The target is the TY-Chap central domain-containing protein from Propionibacteriales, possibly a single domain of it.

Target sequence: MNKQAEWLTAYVEKCMKEGWGGSMEAPNCFGDIVSFRSGTTECTVRAEDDWPMMVRVMATAVQDARLSLKLLREINEINSSSRVANVWWNDGSVVVECSLFAEAVDGSSLSSACWHVSQVANDIGIGFAAMYDGSTPYAPYTSDSEEAA

Starting minibinder: NEEDREIRRIFRRLLKKYLKELREALAALPRSNPLQRKFAKFFIEKTKKHLAELEIEGESEEEARRRRRRIRRFIGAVIAFLARVRSQ

This is the structural model for those sequences.
Amino acid sequence: MNKQAEWLTAYVEKCMKEGWGGSMEAPNCFGDIVSFRSGTTECTVRAEDDWPMMVRVMATAVQDARLSLKLLREINEINSSSRVANVWWNDGSVVVECSLFAEAVDGSSLSSACWHVSQVANDIGIGFAAMYDGSTPYAPYTSDSEEAA
Amino acid sequence: NEEDREIRRIFRRLLKKYLKELREALAALPRSNPLQRKFAKFFIEKTKKHLAELEIEGESEEEARRRRRRIRRFIGAVIAFLARVRSQ
């Protein structure tokens, strides 16, 4: 990782930590990735070591989703009206993404991107998991004892 | 057996309850949110299928156990979906 990418990674970690500093900690910083849970989704923020330099905010809405033409049409409809985030399917995962140019990243823009990406992912995850035989990264608020019963 | 008949009565009551709530949610969803409306329609149709499955007789213990797990998980998904839609 070049020195500019290392600096951007450190700045992203700072912005994410400060965003949590008012109400909760941002606990999962592993290398160049900051991750957190939002509802049923797994969310990550990562500075890219590439040109142009970007910070990528991603949320996994669904895992192991069956691919079909119907699913791709649904994804296309979402993307045709989306102003902030893009959705795509890859290798079973339905992912929601927003990328920011490095020059545009600060606490406010990063917080907005995280919020919008996670909202879209939570809006689609349960429904798509049910429709396309997938699962959400985190269970929708059911306990193990309820499943055992 | 008697335990399975009691569980089927409970599931029938819950599925009928959530079918009503899903229909109310669909009616309340604006046309500008076609994806949530599609999800509501899917959950309505699936709920009707599970209700029909509860009327099937002659299942083995293994089949009945699989059905109970499947319906329990499905009800959990409906509850989560309704909670999401109502928070909008």

All structures and effects described here are model-based predictions, and none has been tested by experiment.

Given Q36K, F39I and A77G, the binder is predicted to bind far worse than the starting design, which serves as the baseline. On binder helix 2, Phe39 lies against target Ile124, Gly127, Phe128 and Met131, whereas the smaller Ile39 reaches only Gly127. Binder Lys36 replaces a hydrogen bond to the backbone of target Asp123 with a salt bridge, and Gly77, like the alanine before it, only grazes target Ile126. Lost hydrophobic packing is a plausible cause, though no substitution is isolated.

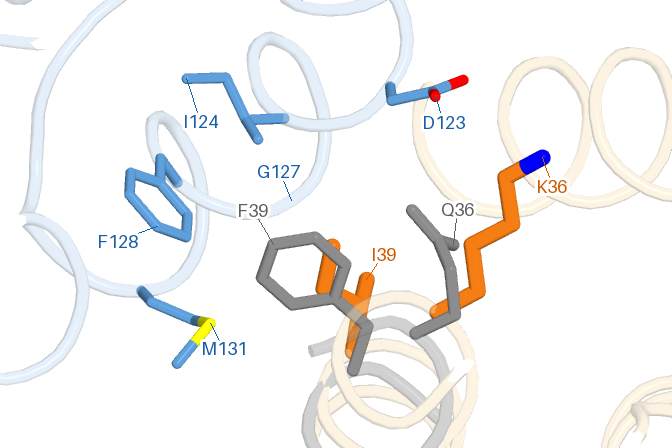
F39I and Q36K near target Asp123, Ile124, Gly127, Phe128 and Met131, with old side chains gray, new ones orange and target residues blue. These views use one predicted model apiece and draw its polar contacts as dashes; some don't hold up in repeat predictions, and the text doesn't count them.

After F42W, R72K and R84L, the binder is expected to bind as before, and the baseline stands. Trp42 keeps the phenylalanine's contacts with target Ala130 and Met131, while Lys72 loses only a glancing contact. On binder helix 3, Arg84 hydrogen-bonds to target Gln119, rests on Asn122 and pairs with Asp123; Leu84 exchanges all this for packing on target Ile126. Gains and losses may offset one another.

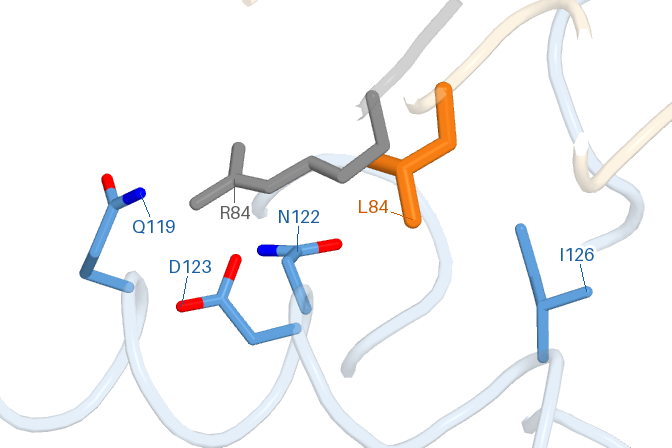
R84L beside target Gln119, Asn122, Asp123 and Ile126.

By prediction, F81I with R84L is a loss for binding, and neither is kept. Binder Ile81 sits more closely on target Ile126 than phenylalanine does, but Leu84 merely leans on target Asp123, without the arginine's polar bonds. Since the previous mutant tolerates R84L, its effect may depend on the accompanying substitutions.

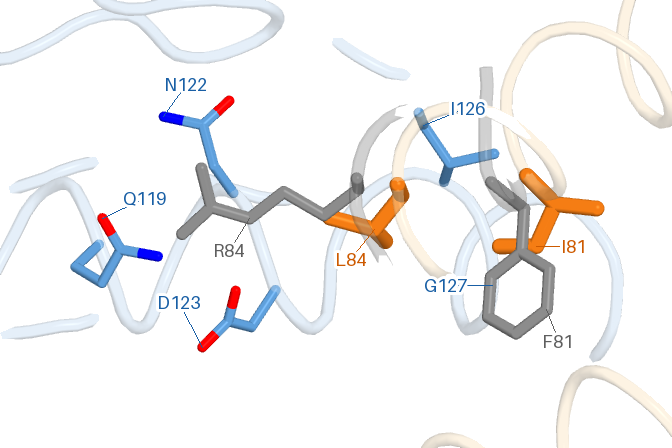
R84L and F81I near target Gln119, Asn122, Asp123, Ile126 and Gly127.

Against the baseline, the mutant carrying L35Q, F42L and F81H is predicted to bind far worse and is discarded. It has no reliable placement on the target. In the baseline, binder Leu35 contacts target Ile78, Ile124 and Phe128, a nonpolar patch that probably suits glutamine poorly. The mutant also shrinks binder residue 42 and makes residue 81 more polar, so the cause remains open.

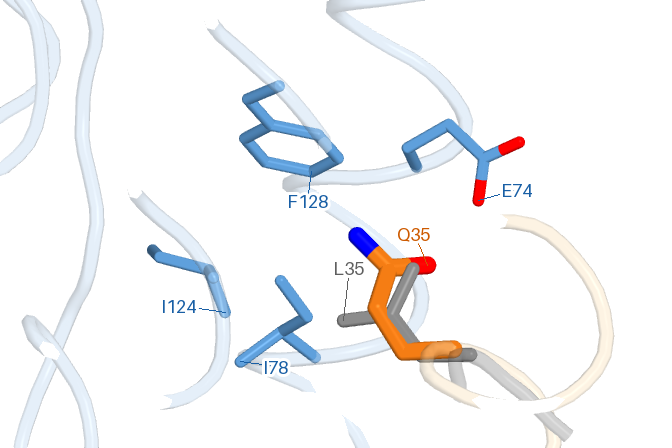
L35Q laid onto the baseline pose, with target Glu74, Ile78, Ile124 and Phe128.

Put simply, R84Y is expected to make the binder hold the target more tightly, and this mutant becomes the baseline. Tyr84 gives up the salt bridge but packs against target Asn122 and Asp123, hydrogen-bonding to both the backbone and side chain of the latter. A rigid ring with a hydroxyl seems to fit this polar helical surface better than flexible arginine, even though binder Leu35 and Gln88 lose contacts.

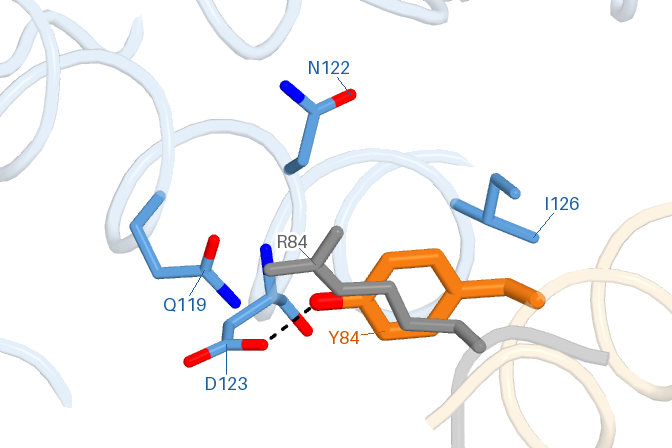
R84Y beside target Gln119, Asn122, Asp123 and Ile126.

With Y84L, predicted affinity falls below the baseline, so tyrosine stays. Binder Leu84 still touches target Asp123, but cannot hydrogen-bond through its side chain and no longer covers Asn122. Binder Leu35 regains target Ile78, apparently without compensating. Hydrophobic bulk alone thus seems a poor replacement for tyrosine.

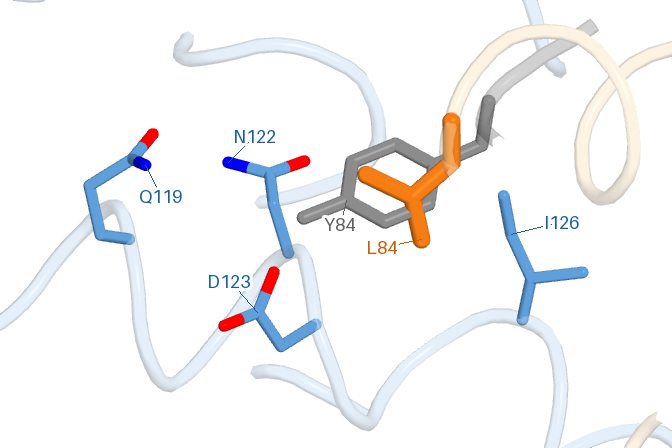
Y84L beside target Gln119, Asn122, Asp123 and Ile126.

If the binder receives Q36N and F43A, it is predicted to bind far worse, and the baseline is unchanged. The complex cannot be modelled with confidence. Binder Asn36 may be too short to reach the backbone of target Asp123, and Ala43 lacks the ring that rests on target Ala130. Either could contribute.

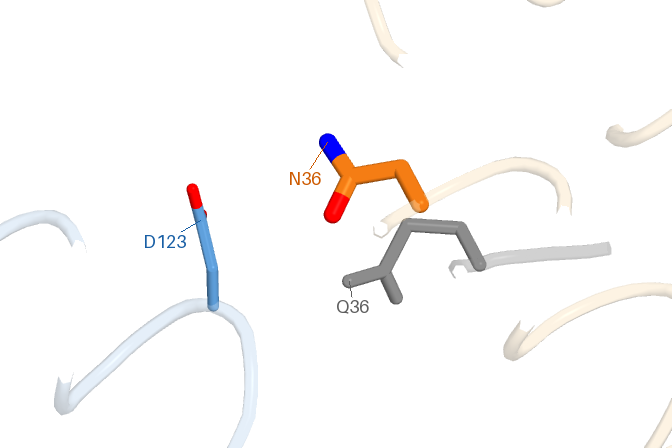
Q36N beside target Asp123.

After F39L and A80R, the binder is expected to bind much more loosely, and both are dropped. Again the binding geometry is uncertain. Binder Leu39 offers less surface to the patch around target Gly127, while Arg80 puts a long, charged chain where alanine fits against target Ile126 and Pro140. Weaker packing and crowding are both possible.

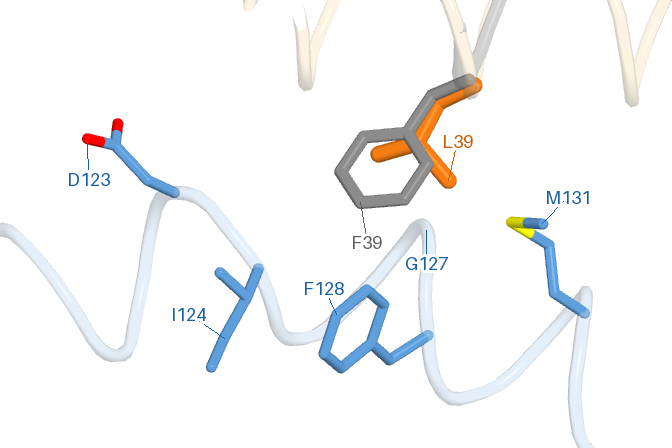
F39L laid onto the baseline pose, with target Asp123, Ile124, Gly127, Phe128 and Met131.

In the model, Y18F with K38H makes little difference to binding and is not adopted. On binder helix 1, Phe18 loses only a marginal contact with target Glu147. Binder Lys38 forms salt bridges with target Glu74 and Glu77, whereas His38 hydrogen-bonds to Glu74 and packs against it and Met131. These contacts may make up for the lost charge pairing.

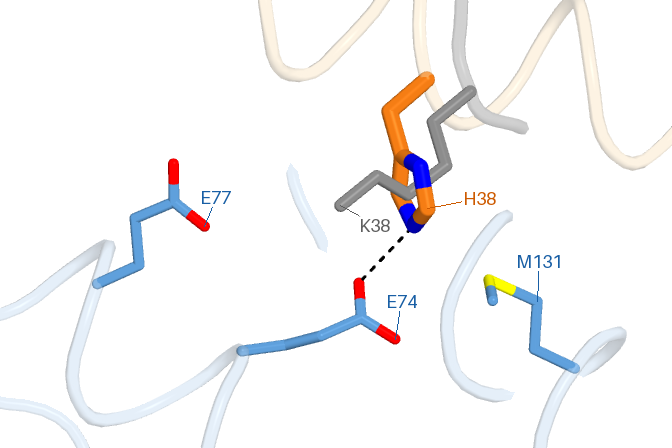
K38H beside target Glu74, Glu77 and Met131.

Compared with the baseline, the mutant carrying I10R, T47S and R73K is predicted to bind better, and all are carried forward. None of the original residues contacts the target steadily. Binder Arg10 now brushes target Ala148 and Ala149, Lys73 brushes target Gly134, and Ser47 remains out of contact. Such faint contacts do not explain the gain.

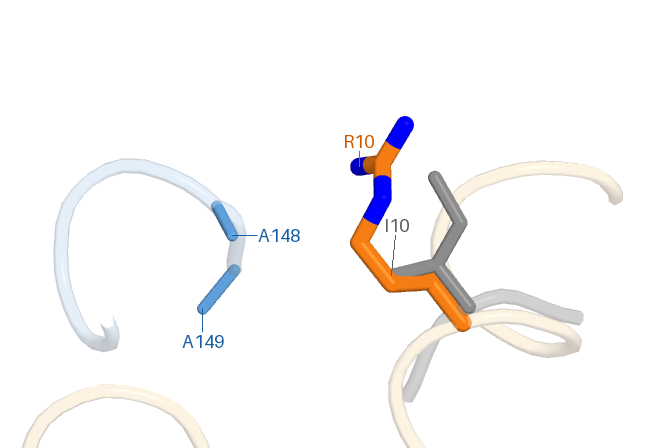
I10R near target Ala148 and Ala149.

In short, L35G and K38V are expected to loosen the binder's hold greatly, and neither is retained. No dependable pose emerges. Binder Val38 cannot keep the lysine's salt bridge to target Glu77, and Gly35 removes a side chain that by now only skims target Asp123 and Ile124. Both residues also favor helices less than those they replace, so binder helix 2 itself may suffer.

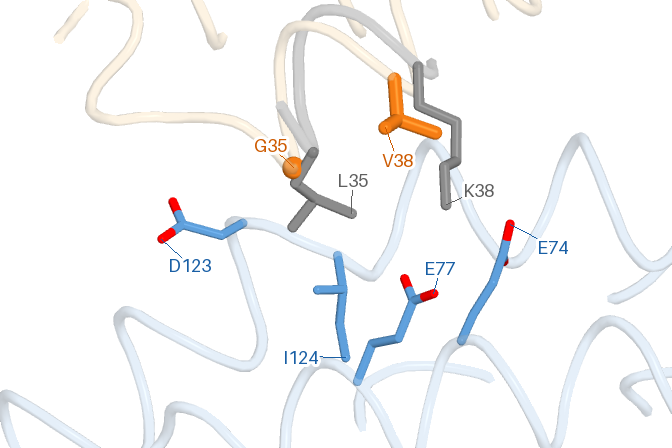
K38V and L35G near target Glu74, Glu77, Asp123 and Ile124.

With L35V, I79V and F81L, predicted affinity drops far below the baseline, which stays in place. Binder Val35 and Leu81 keep their predecessors' light contacts, while Val79 shifts from grazing target Ser145 to packing on Thr142. The contacts give no clear reason for the loss, although each substitution trims a hydrophobic side chain that might support the binder's fold.

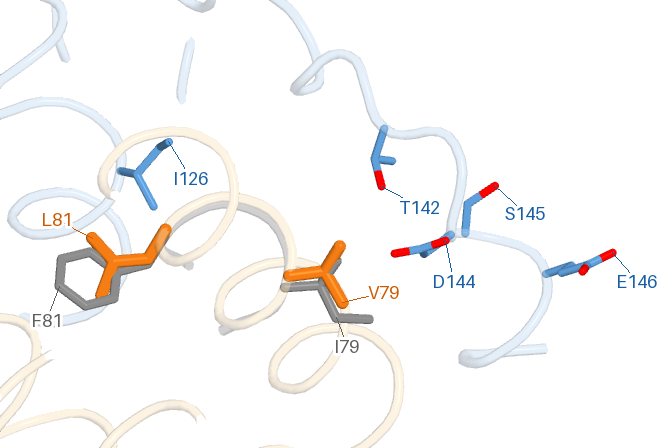
I79V and F81L near target Ile126, Thr142, Asp144, Ser145 and Glu146.

Given K73Y, the binder is predicted to bind worse, so lysine is kept. Tyr73, on binder helix 3, only brushes target Gly134 and Ser135, and binder Tyr84 gains a hydrogen bond to target Gln119. Neither accounts for the decline, though losing positive charge near an acidic target may matter.

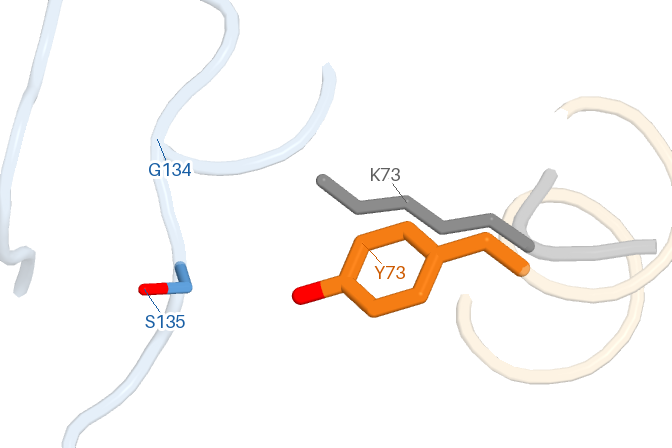
K73Y near target Gly134 and Ser135.

After P34R and A80G, the binder is expected to bind more tightly, and this mutant becomes the baseline. On binder helix 2, Pro34 makes no steady contact, whereas Arg34 takes over the salt bridge to target Glu77 from binder Lys38. Binder Gly80 touches target Ile126 and Pro140 more lightly than alanine, while binder Ile79 settles on target Tyr141 and Tyr84 hydrogen-bonds to target Gln119. The new charge or a resettled helix 3 could be responsible.

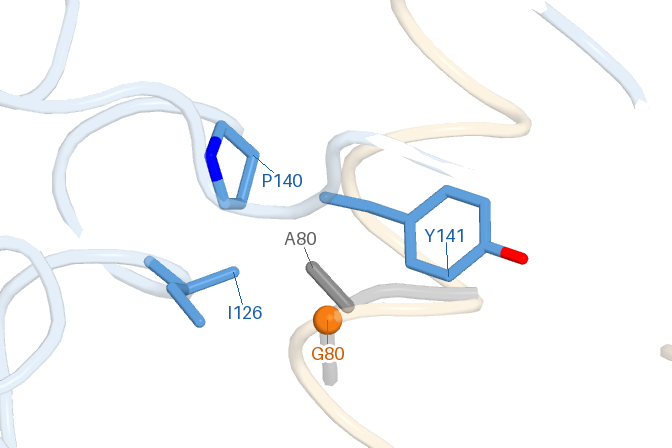
A80G beside target Ile126, Pro140 and Tyr141.

By prediction, R70K with G76L is neutral for binding and is not carried forward. Binder residue 70 has no steady target contact in either form. Leu76 reaches target Tyr141, Glu146 and Ala149, far beyond the glycine's reach, but binder Ile79 leaves Tyr141 for Ser145. Extra contact with this probably mobile tail of the target seems to add little.

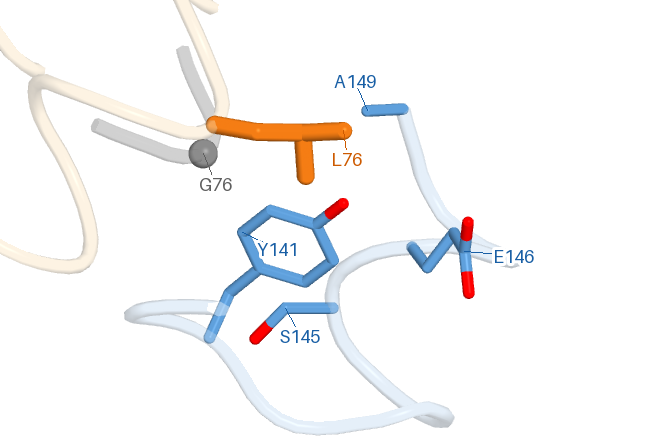
G76L beside target Tyr141, Ser145, Glu146 and Ala149.

Against the baseline, Q36F is predicted to bind equivalently, and glutamine stays. Binder Phe36 packs on target Asp123 in place of the hydrogen bond to its backbone, and binder Leu14 and Lys38 pick up contacts with target Glu147 and Met131, respectively. That hydrogen bond therefore appears replaceable.

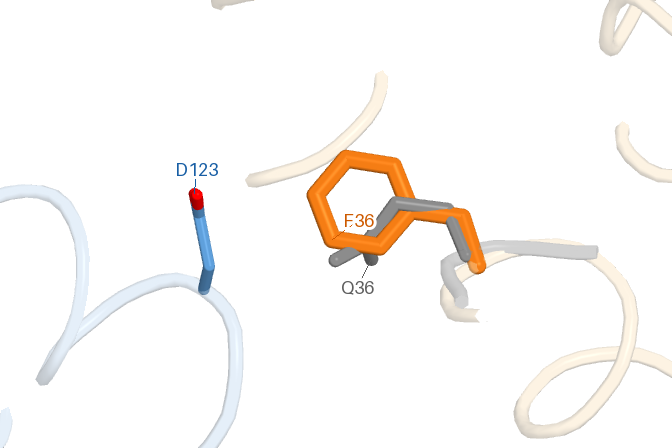
Q36F beside target Asp123.

Put simply, F43Y is expected to weaken binding greatly and is not kept. Binder Tyr43 retains the packing on target Ala130 and even adds a hydrogen bond to the backbone of target Ile126. The contacts alone do not explain this loss; burying the hydroxyl, or making room for it, may cost more than the bond returns.

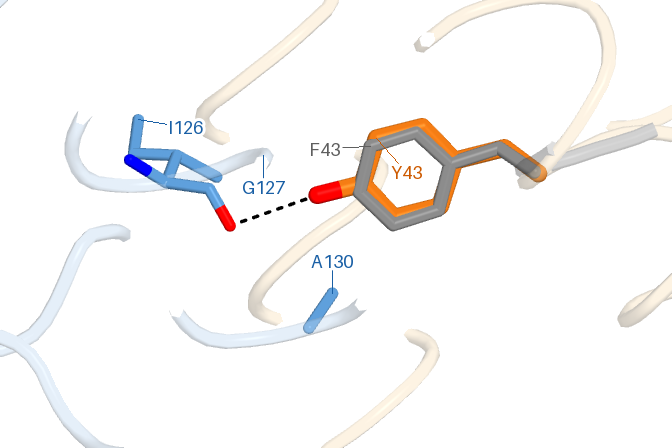
F43Y beside target Ile126, Gly127 and Ala130.

The best design overall carries I10R, P34R, T47S, R73K, A80G and R84Y. Its interface is modelled with confidence, and it is predicted to bind far better than the starting design.

Final sequence: NEEDREIRRRFRRLLKKYLKELREALAALPRSNRLQRKFAKFFIEKSKKHLAELEIEGESEEEARRRRRRIRKFIGAVIGFLAYVRSQ

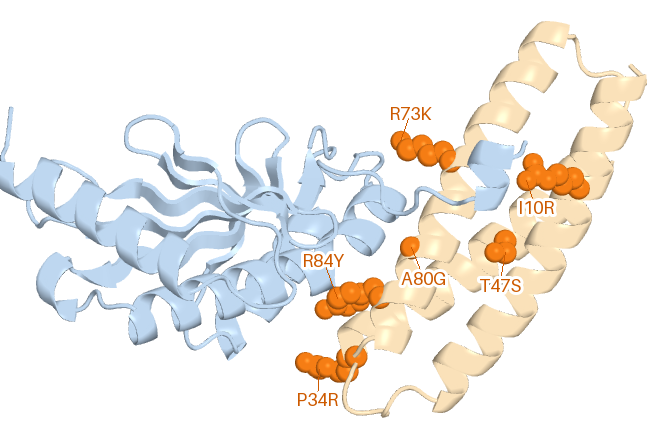
The whole final complex, with the target pale blue, the binder pale orange and side chains that differ from the start as orange spheres.

For this target, the predictions favor an aromatic face on binder helix 2, with Phe39 over target Ile124, Gly127, Phe128 and Met131, and Phe42 and Phe43 against target Ala130. Tryptophan appears tolerable at binder position 42, but position 43 favors phenylalanine over tyrosine. At binder position 84, tyrosine is preferred to arginine or leucine, combining packing with hydrogen bonds around target Gln119, Asn122 and Asp123.

At the edges, the favored design sets binder Arg34 and Lys38 against target Glu77 and Glu74, although histidine seems acceptable at 38. Binder position 36 accepts glutamine or phenylalanine beside target Asp123, and a small residue at 80 accompanies the packing of binder Ile79 on target Tyr141. The predictions discourage tyrosine at binder position 73 and show no benefit from added bulk at 76. They also argue against replacing binder Leu35, shrinking the helix 2 phenylalanines or placing arginine at 80, though each of these is seen only alongside other substitutions.